# Recognition of a Cupin Domain by an Antibody Fv

The target was a cupin domain-containing protein from bacteria of the order Hyphomicrobiales. Its site combined strands and loops, engaged by both chains of an antibody Fv.

Target sequence: MRMRYSRIFADSDGGSRFVDVETELELGFAAPPAEPLYAAKLSPASEAFWMGAVPTWKGDVPHTAPRRMAFVTVLGEYQITATSGETRKFPPGSVLLIEDTTGAGHMTRNISAGDTIVLAVALASQAQAVKEKAAGG

Starting Fv: VH: QVQLVQSGAEVKKPGASVKVSCKASGYTFSDYIMHWVRQAPGQGLEWMGYINHPFRIIKYNEKFRGKATMTSDTSASTAYMELSSLRSDDTAVYYCARNTSKNKAMEYWGQGTTVTVSS VL: DIVMTQSPSTLSASVGDRVTITCKASQDVDFFLAWYQQKPGKAPKLLISDADNLESGVPSRFSGSGSGTEFTLTISSLQPDDFATYFCQQIEKSPFTFGQGTKLEIK

A model of the two together, with the target as the first chain:
Amino acid sequence: MRMRYSRIFADSDGGSRFVDVETELELGFAAPPAEPLYAAKLSPASEAFWMGAVPTWKGDVPHTAPRRMAFVTVLGEYQITATSGETRKFPPGSVLLIEDTTGAGHMTRNISAGDTIVLAVALASQAQAVKEKAAGG
Amino acid sequence: QVQLVQSGAEVKKPGASVKVSCKASGYTFSDYIMHWVRQAPGQGLEWMGYINHPFRIIKYNEKFRGKATMTSDTSASTAYMELSSLRSDDTAVYYCARNTSKNKAMEYWGQGTTVTVSS
Amino acid sequence: DIVMTQSPSTLSASVGDRVTITCKASQDVDFFLAWYQQKPGKAPKLLISDADNLESGVPSRFSGSGSGTEFTLTISSLQPDDFATYFCQQIEKSPFTFGQGTKLEIK
């Protein structure tokens, strides 16, 4: 069982780029005595919150991510344009790992007729994530 | 129907300057990156730099810093490259090229402008 | 600067042959690699971006593969129109350097 999602990151050229990520989910006892489920860790996380934008929200100016986050689109649809020239759309059910915390950043637009709402999960920094993984957890 | 049309061939003497134009049509000029690439006679391709119009970023290959100046006139959908203090080794074909809608690879190319520097 | 080295520099082949051109990067460029075809007196034509993404209008006999430091361009059944010079280019880190080219000639 595989999970596919988008990752945007600060590239080595001072800009931002998208890559596709594919994660293998492994069968295990996630909630015993329930039957095993397929799971994989995404990243150490600190908090989760709701983020929303009205249809007229102005996000199409260059900006970086304030920190590493995962966005799960629940309502509406937004798009992200990277400095690479690529634009990706994020309808309900899509996941974006947003990691361009430095550099020129990206542009964002709400492209739905109504509000767009995501579940945002704040992730540990890349340095903190590596440190916690090495410590076992 | 994306089209990049460059200015015509130039013959220059050493020490002069030249400004090559690249007129774009068939797309929204300010939404894309414009690269400049040169090819000396009988040689390979050499990336000179780009203007990323949406993000207002200009990047030069350090080799051409001070030699080449890239500009754009968005209202005229035209990119320019000026070469200063021309030398015989600046003799080449100069291309403009627009990126793909997905990455910085060069999808559409101008026809090339031959610049010849001779005494 | 990232040095891109193509091999072979010249390749002689016949119509119908399967040909492979390789491109090596001096540093990891992930998958940020493009392939171009150039015929004499013409501008280059983009064939493949992101190492393996076949561009619109490019025949399906062209394919790309690789990541990191080693990449290949394959033509599965060579056609008369395919005799040209081929260039790889990394677009990971500026300057976006090209390989020196591979001239594909009729045998």
């Amino acid at each position: 069982m595989r999970m596919r999602y988008s990752r945007i990151f600060a590239d080595s050229d001072g800009g931002s780029r998208f890559v596709d990520v594919e994660t293998e989910l492994e069968l295990g006892f996630a909630a015993p005595p329930a039957e095993p489920l397929y799971a994989a860790k995404l990243s150490p996380a600190s908090e989760a919150f709701w983020m929303g934008a009205v249809p007229t929200w102005k996000g199409d100016v260059p900006h970086t991510a304030p920190r590493r986050m995962a966005f799960v689109t629940v309502l509406g649809e937004y798009q992200i344009t990277a400095t690479s020239g690529e634009t990706r759309k994020f309808p309900p059910g899509s996941v974006l790992l947003i990691e361009d915390t430095t550099g020129a950043g990206h542009m964002t637009r709400n492209i739905s007729a109504g509000d767009t709402i995501v579940l945002a999960v704040a992730l540990a920094s890349q340095a903190q994530a590596v440190k916690e993984k090495a410590a076992g957890g | 129907q994306v089209q990049l049309v460059q200015s015509g061939a130039e013959v220059k003497k050493p020490g002069a300057s030249v400004k090559v134009s690249c007129k774009a049509s068939g797309y929204t000029f300010s939404d894309y990156i414009m690269h400049w690439v040169r090819q000396a006679p009988g040689q390979g391709l050499e990336w000179m730099g780009y203007i990323n119009h949406p993000f207002r970023i200009i990047k030069y290959n350090e080799k051409f810093r001070g030699k080449a100046t890239m500009t754009s006139d968005t209202s005229a959908s035209t990119a320019y490259m000026e070469l200063s203090s021309l030398r015989s080794d600046d003799t080449a074909v100069y291309y403009c090229a627009r990126n793909t809608s997905k990455n910085k690879a060069m999808e559409y190319w101008g026809q090339g402008t031959t610049v010849t520097v001779s005494s | 600067d990232i040095v891109m080295t193509q091999s072979p520099s010249t390749l002689s082949a016949s119509v119908g042959d399967r040909v492979t051109i390789t491109c090596k990067a001096s540093q990891d460029v992930d998958f940020f690699l493009a392939w171009y075809q150039q015929k004499p007196g013409k501008a280059p034509k983009l064939l493949i971006s992101d190492a393996d993404n076949l561009e619109s209008g490019v025949p399906s006999r062209f394919s790309g593969s690789g990541s990191g430091t080693e990449f290949t361009l394959t033509i599965s059944s060579l056609q008369p129109d395919d005799f040209a010079t081929y260039f790889c280019q990394q677009i990971e880190k500026s300057p976006f350097t090209f390989g020196q080219g591979t001239k594909l000639e009729i045998k």

Residues are numbered sequentially along each chain, not by an antibody scheme. One part of the target's site comprised Phe9 and the polar residues Ser12, Asp13 and Arg17. Another, facing the heavy chain, comprised Pro62, the stretch from Thr81 to Gly85, His106 and Met107.

All structures were modeled, so every effect on binding should be read as a prediction. Each mutant was built on, and compared with, the best design so far, called the parent.

## Around target Asp13

The first mutant combined heavy-chain Pro54Met and Lys59Arg, both in CDR-H2. The proline had grazed target Met107, while the lysine had lain against target Asp13, forming a salt bridge and a hydrogen bond to its backbone. With these substitutions, binding was expected to fall far below the parent's. No reliable pose emerged. Arginine kept the charge, so its broader head may have fitted poorly, but the methionine could equally have been responsible.

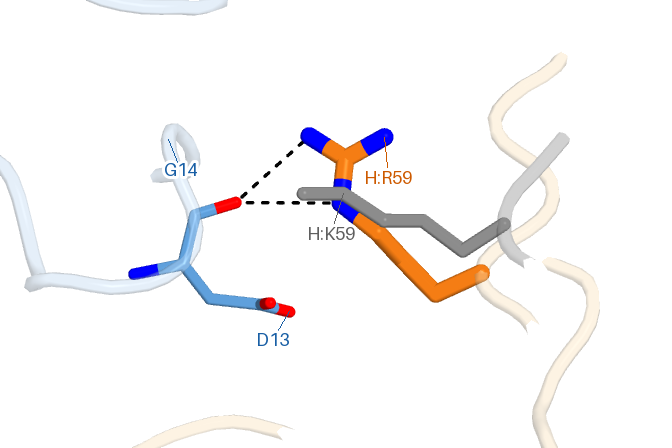
Heavy-chain Lys59Arg is shown near target Asp13 and Gly14, with the old side chain gray, the new one orange and target residues blue. Here and below, any dashes link polar atoms that lie close in one sampled model; the text goes by what most predictions agree on, which may be fewer bonds.

Heavy-chain Asn99Asp in CDR-H3 was paired with light-chain Ser94Arg in CDR-L3. The asparagine had brushed target Ser84 and Gly85, and the serine had hydrogen-bonded to target Asp13 through both backbone and side chain. When evaluated, the pair hurt predicted binding severely. The complex could not be modeled with confidence. Arginine might seem a natural partner for aspartate, but it may have been too long here, and its effect could not be separated from that of the new heavy-chain charge.

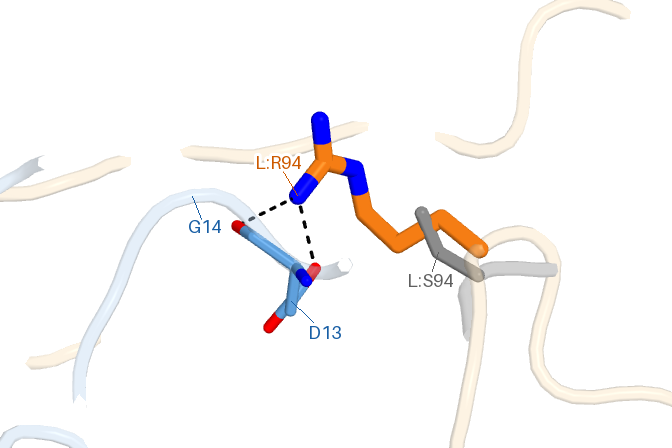
Light-chain Ser94Arg is shown beside target Asp13 and Gly14.

Heavy-chain Lys59Ala, made alone, shortened the side chain that had paired with target Asp13 and reached its backbone. With this substitution, the modeled association seemed to deteriorate sharply, and no dependable pose remained. Alanine has neither lysine's reach nor its ammonium group, which suggested that the lysine helped anchor the Fv on this loop.

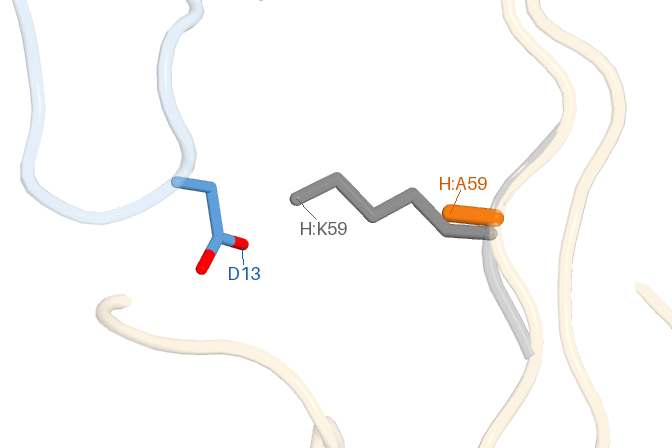
Heavy-chain Lys59Ala is shown with target Asp13.

Another mutant joined heavy-chain Ile57Val to light-chain Phe32Gly, Glu92Thr and Ser94Ala. The isoleucine had only skimmed target Ala104, whereas the phenylalanine had rested on target Phe9 and Arg17. The glutamate had bonded to target Ser12 and Arg17, including a salt bridge to the latter, and the serine to target Asp13. Placed in the parent, the set seemed highly unfavorable to predicted binding. Its pose was uncertain. Removing a ring, a charge and a hydroxyl together probably stripped away much of the light chain's grip.

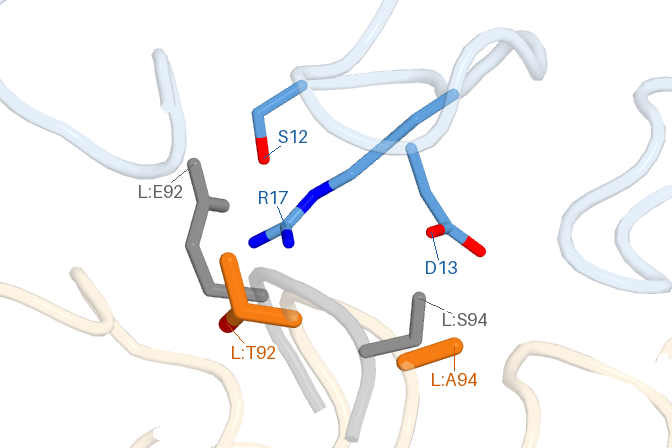
Light-chain Glu92Thr and Ser94Ala are shown with target Ser12, Asp13 and Arg17.

Heavy-chain Asn99Gln and light-chain Ser94Thr revisited the asparagine near target Ser84 and Gly85 and the serine bonded to target Asp13. For this pair, predicted binding improved, and the mutant became the parent.

The glutamine, longer by a methylene, hydrogen-bonded to the backbone of target Ser84. The threonine kept serine's bonds and added packing against target Asp13. Elsewhere, heavy-chain Ser101 gained a backbone-to-backbone bond with target Glu86, and heavy-chain Lys104 no longer sat close to the like charge of target Arg17. The salt bridges of heavy-chain Lys59 and light-chain Glu92 were lost. A closer fit apparently outweighed those ion pairs, although neither substitution could be credited alone.

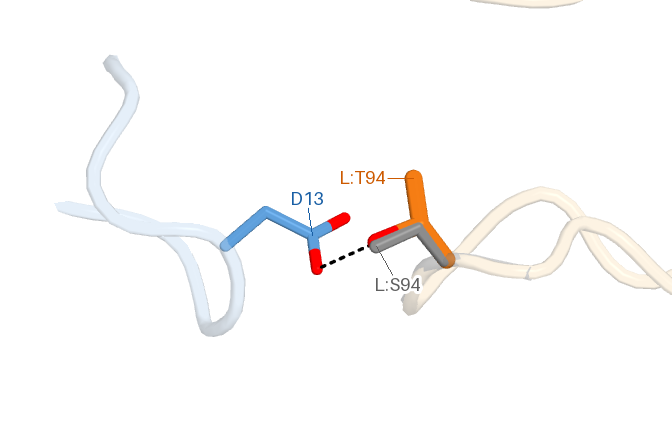
Light-chain Ser94Thr is shown with target Asp13.

Heavy-chain Ile57Leu, Ser101Leu and Asn103Leu were then combined with light-chain Glu92Arg. The isoleucine and asparagine had lightly touched target Ala104 and Ser84, respectively. The serine had made the backbone bond to target Glu86, and the glutamate had hydrogen-bonded to target Ser12 and Arg17. Between mutant and parent, the predicted advantage lay heavily with the parent. No trustworthy pose was found. A positive charge beside target Arg17 was one plausible cause, and the loss of polar CDR-H3 side chains another.

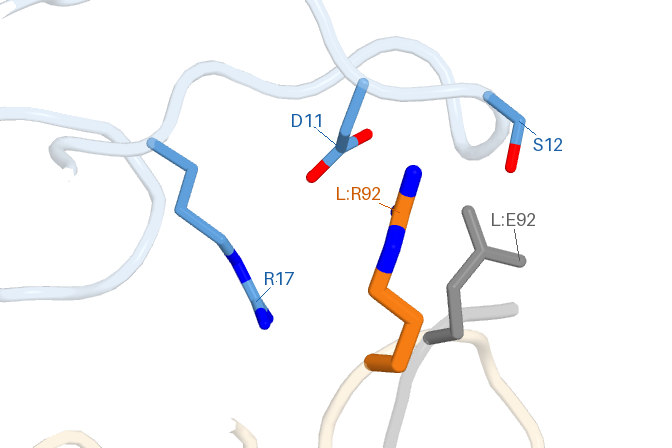
Light-chain Glu92Arg is shown with target Asp11, Ser12 and Arg17.

Light-chain Thr94Ile replaced a residue that had both packed against and hydrogen-bonded to target Asp13. With isoleucine in place, binding was expected to stay level with the parent's, and threonine was retained. The backbone bond and packing survived, while the side-chain bond disappeared. The hydroxyl therefore seemed dispensable when another beta-branched residue filled the space.

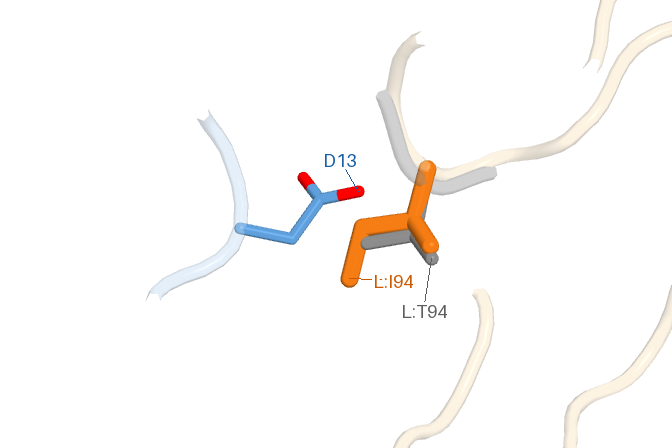
Light-chain Thr94Ile is shown with target Asp13.

## Along target Thr83 and Ser84

Heavy-chain Ile33Leu altered a CDR-H1 residue in glancing contact with target Thr83, Ser84 and Gly85. On evaluation, it hurt predicted binding. Leucine still grazed target Thr83 and Gly85 but no longer Ser84, and heavy-chain Lys104 again approached the like charge of target Arg17. Because leucine and isoleucine are isomers, the result pointed to shape, with the position of the branch perhaps influencing neighboring side chains.

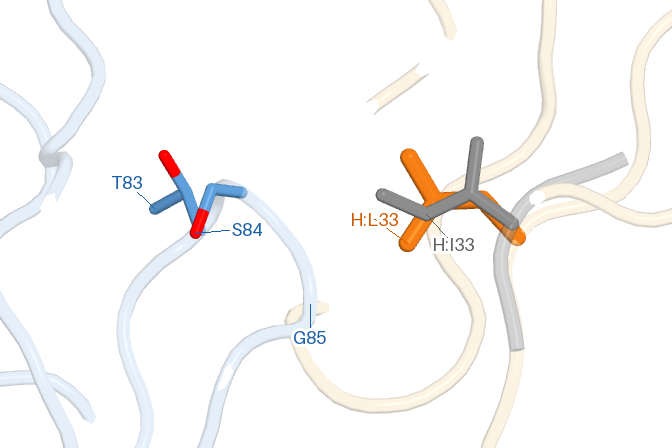
Heavy-chain Ile33Leu is shown with target Thr83, Ser84 and Gly85.

Heavy-chain Ile33Phe came with light-chain Thr94Asn, changing both that light contact with target Thr83 to Gly85 and the threonine held against target Asp13. With these substitutions, the modeled association seemed to deteriorate greatly. The new contacts could not be established. A phenyl ring may have crowded a position where even leucine was disfavored, although asparagine also gave up threonine's branched shape.

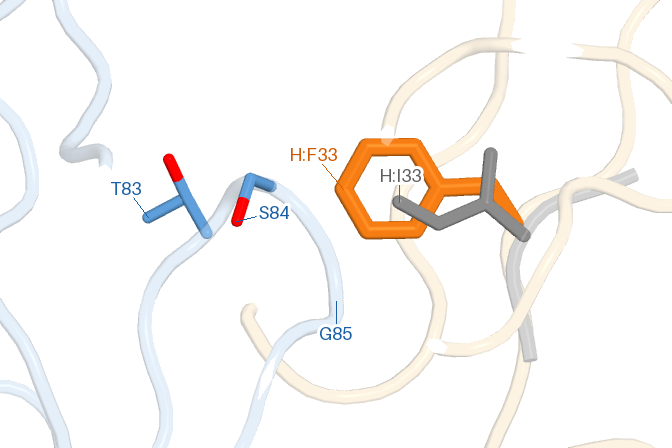
Heavy-chain Ile33Phe is shown with target Thr83, Ser84 and Gly85.

Heavy-chain Gln99Tyr and Lys104Met replaced CDR-H3 side chains that, in this parent, hydrogen-bonded to the backbones of target Ser84 and Thr83, respectively. Introduced together, they appeared strongly unfavorable to computed binding. Modeling gave no convincing arrangement. A rigid tyrosine may not have fitted where the flexible glutamine had reached the backbone, but methionine's share was unknown.

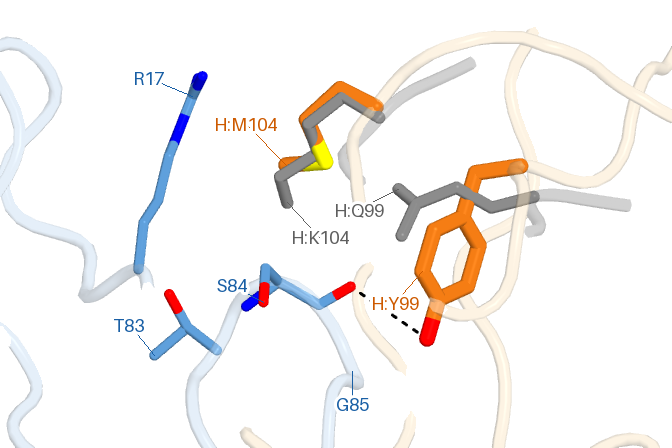
Heavy-chain Gln99Tyr and Lys104Met are shown with target Arg17, Thr83, Ser84 and Gly85.

Heavy-chain Lys104Phe changed only the lysine bonded to the backbone of target Thr83. In this case, predicted binding improved, and the mutant became the parent. The ring lay against target Arg17 and Ser84, although the backbone bonds from heavy-chain Ser101 to target Glu86 and from light-chain Glu92 to target Ser12 were lost. An aromatic face can associate favorably with a guanidinium group, whereas lysine repels it, which probably explained the preference.

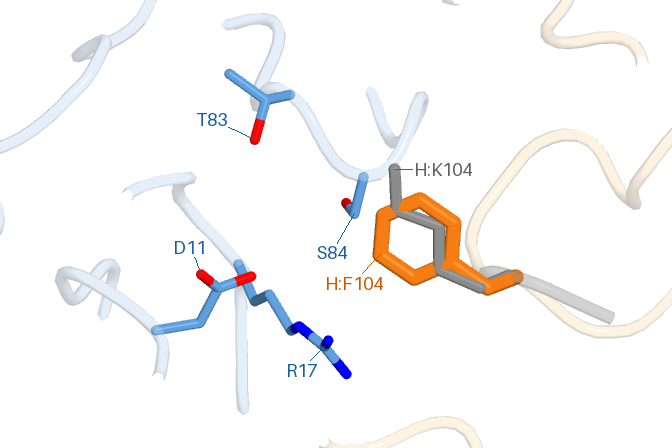
Heavy-chain Lys104Phe is shown with target Asp11, Arg17, Thr83 and Ser84.

## The rim and the patch around target Met107

Heavy-chain Pro54Thr and Glu107Leu were combined with light-chain Asp30Ile and Ile91Leu. The proline had grazed target Met107, and the isoleucine's backbone had bonded to target Arg17. Neither acidic residue had made a persistent contact. Between mutant and parent, the predicted advantage went to the mutant, and all four substitutions were carried forward.

Heavy-chain Thr54 packed against target Met107, light-chain Leu91 kept the backbone bond, and heavy-chain Leu107 found no steady partner. Light-chain Ile30, in CDR-L1, settled against target Val130 and Lys131, near the C terminus. Light-chain Phe31 also met target Glu132, while light-chain Asp50 and Asp52 engaged target Lys133 through a backbone hydrogen bond and a salt bridge, respectively. This wider interface was the likely source of the gain, though no substitution was tested alone.

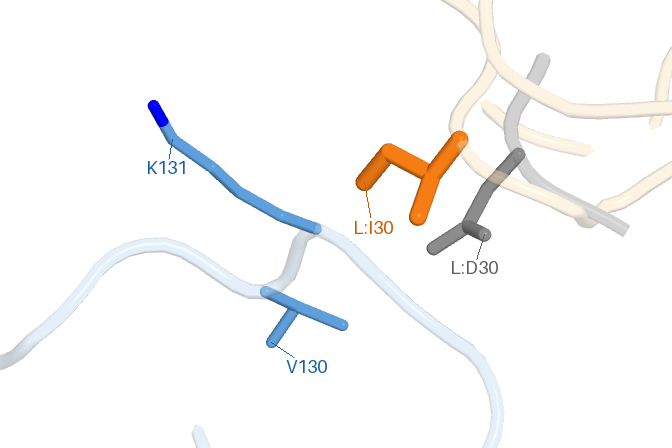
Light-chain Asp30Ile is shown with target Val130 and Lys131.

Heavy-chain Arg56Lys exchanged a CDR-H2 residue that had no lasting target contact. After the exchange, binding was expected to match the parent's, and arginine was kept. Lysine likewise found no partner, consistent with a charge-preserving change outside the contact surface.

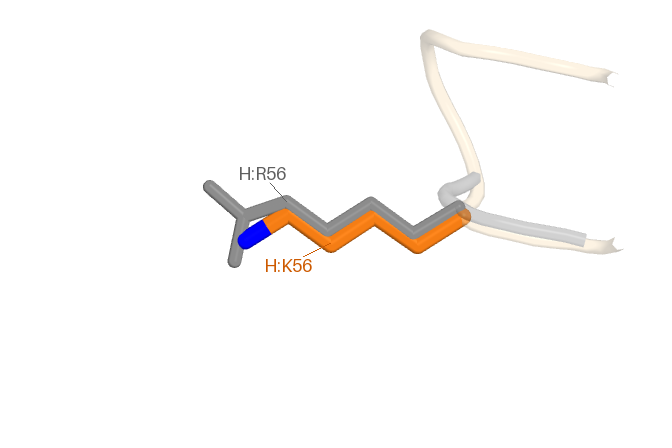
Heavy-chain Arg56Lys is shown, with no target residue close enough to draw.

Heavy-chain Phe55Tyr accompanied light-chain Phe31Asn, Asp50Glu and Asp52Thr. The heavy-chain ring had nestled among target Pro62, Thr81, Ala82, Thr83, His106 and Met107. The light-chain ring had covered target Val19, Glu132 and Lys133, and both aspartates had held that lysine. Evaluated together, the substitutions hurt predicted binding.

Tyrosine preserved most of the packing and added hydrogen bonds to the backbones of target Thr81 and Met107. However, none of the new light-chain residues kept steady contact, and light-chain Ile30 and Asn53 also released the target's C-terminal segment. That release probably outweighed anything the tyrosine offered.

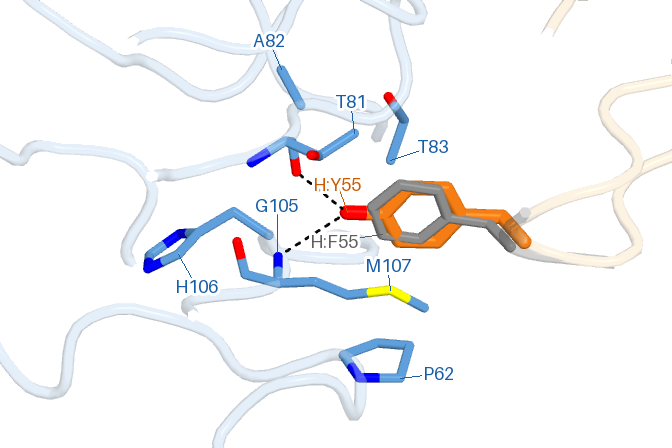
Heavy-chain Phe55Tyr is shown with target Pro62, Thr81 to Thr83, and Gly105 to Met107.

Heavy-chain Phe55Ser and Phe104Tyr altered the ring on the patch around target Met107 and the ring against target Arg17 and Ser84. With both changes, the computed association seemed to weaken drastically. The Fv could not be placed reliably. Serine was probably too small and polar to replace such broad packing, although the tyrosine may also have contributed.

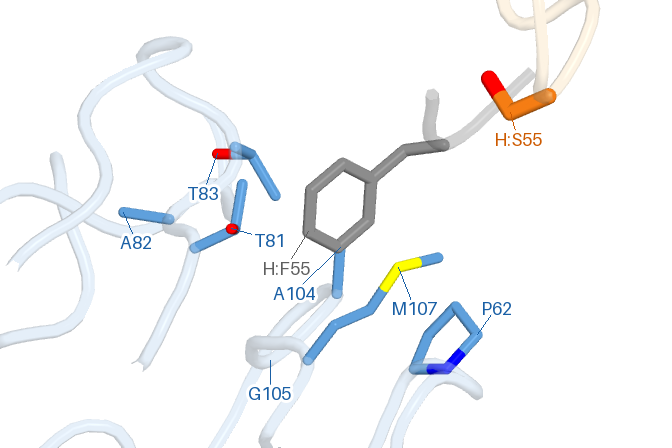
Heavy-chain Phe55Ser is laid onto the parent's pose, with target Pro62, Thr81 to Thr83, Ala104, Gly105 and Met107.

Heavy-chain Met106Ser changed a CDR-H3 residue without a steady target partner. Placed in the parent, it seemed inconsequential for predicted binding and was not kept. Serine made no persistent contact either. The hydrogen bond from light-chain Asn53 to target Lys133 disappeared, suggesting that this bond alone mattered little.

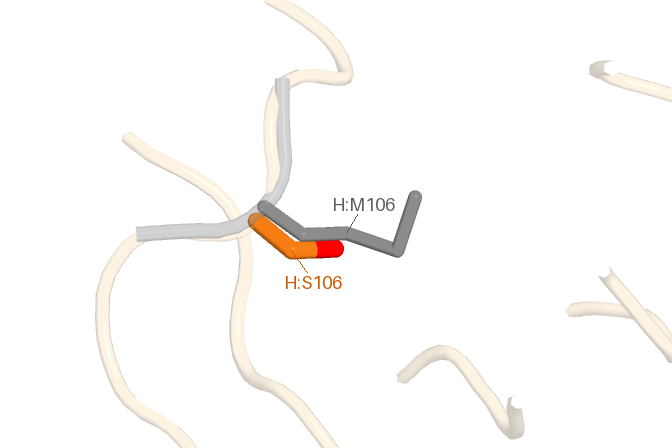
Heavy-chain Met106Ser is shown, with no target residue near enough to include.

Heavy-chain Phe55His and Phe104Tyr were combined with light-chain Phe32Tyr and Asp52Gln. The heavy-chain rings had covered the target's Met107 patch and its Arg17 and Ser84, respectively. The light-chain ring had touched target Phe9 and Arg17, and the aspartate had paired with target Lys133. For this combination, predicted binding suffered greatly.

Histidine retained only target Ala82, Thr83 and Met107, while heavy-chain Tyr104 kept its predecessor's contacts. Light-chain Tyr32 lost target Phe9, the glutamine lost the salt bridge, and light-chain packing on target Val130 to Glu132 disappeared. The damage appeared to be spread across the interface and could not be assigned to one substitution.

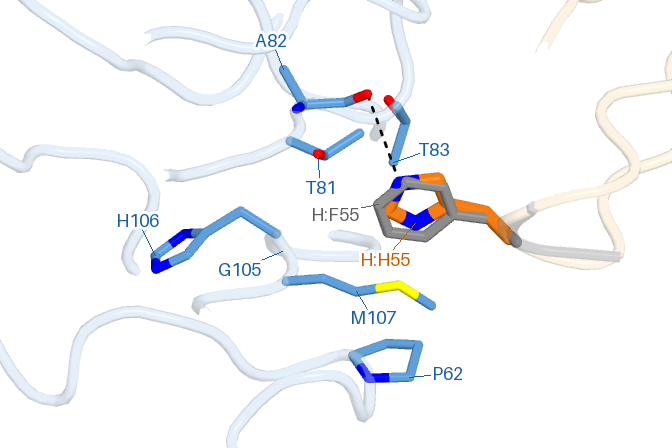
Heavy-chain Phe55His is shown with target Pro62, Thr81 to Thr83, and Gly105 to Met107.

## The interface as a whole

The best design carried heavy-chain Pro54Thr, Asn99Gln, Lys104Phe and Glu107Leu with light-chain Asp30Ile, Ile91Leu and Ser94Thr. It was predicted to bind far better than the starting Fv, through a confidently modeled interface.

Final Fv: VH: QVQLVQSGAEVKKPGASVKVSCKASGYTFSDYIMHWVRQAPGQGLEWMGYINHTFRIIKYNEKFRGKATMTSDTSASTAYMELSSLRSDDTAVYYCARQTSKNFAMLYWGQGTTVTVSS VL: DIVMTQSPSTLSASVGDRVTITCKASQDVIFFLAWYQQKPGKAPKLLISDADNLESGVPSRFSGSGSGTEFTLTISSLQPDDFATYFCQQLEKTPFTFGQGTKLEIK

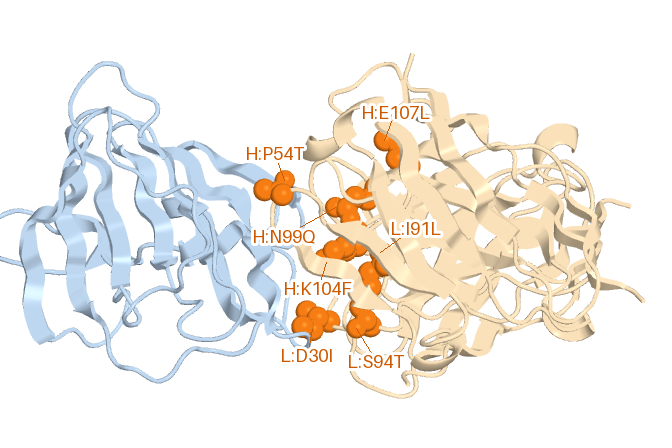
The whole final complex is shown with the target pale blue, the Fv pale orange and side chains that differ from the start as orange spheres.

The predictions favored aromatic packing supported by well-placed polar groups. Heavy-chain Phe55 covered the target's Met107 patch, while heavy-chain Phe104 and light-chain Phe32 both met target Arg17. Target Asp13 was best served by heavy-chain Lys59 and a beta-branched residue at light-chain position 94. Heavy-chain Gln99 reached the backbone of target Ser84, and light-chain Glu92 bonded to target Ser12. At the rim, the models favored nonpolar light-chain Ile30 and Phe31 against the target's C-terminal segment, with acidic light-chain Asp52 opposite target Lys133.

Single substitutions gave the clearest guidance, favoring lysine over alanine at heavy-chain 59, isoleucine over leucine at heavy-chain 33, and phenylalanine over lysine at heavy-chain 104. The combined mutants argued, less decisively, against shrinking the contacting rings, putting bulky residues at heavy-chain 99 or light-chain 94, adding positive charge beside target Arg17, or giving up the hold on the target's C-terminal segment.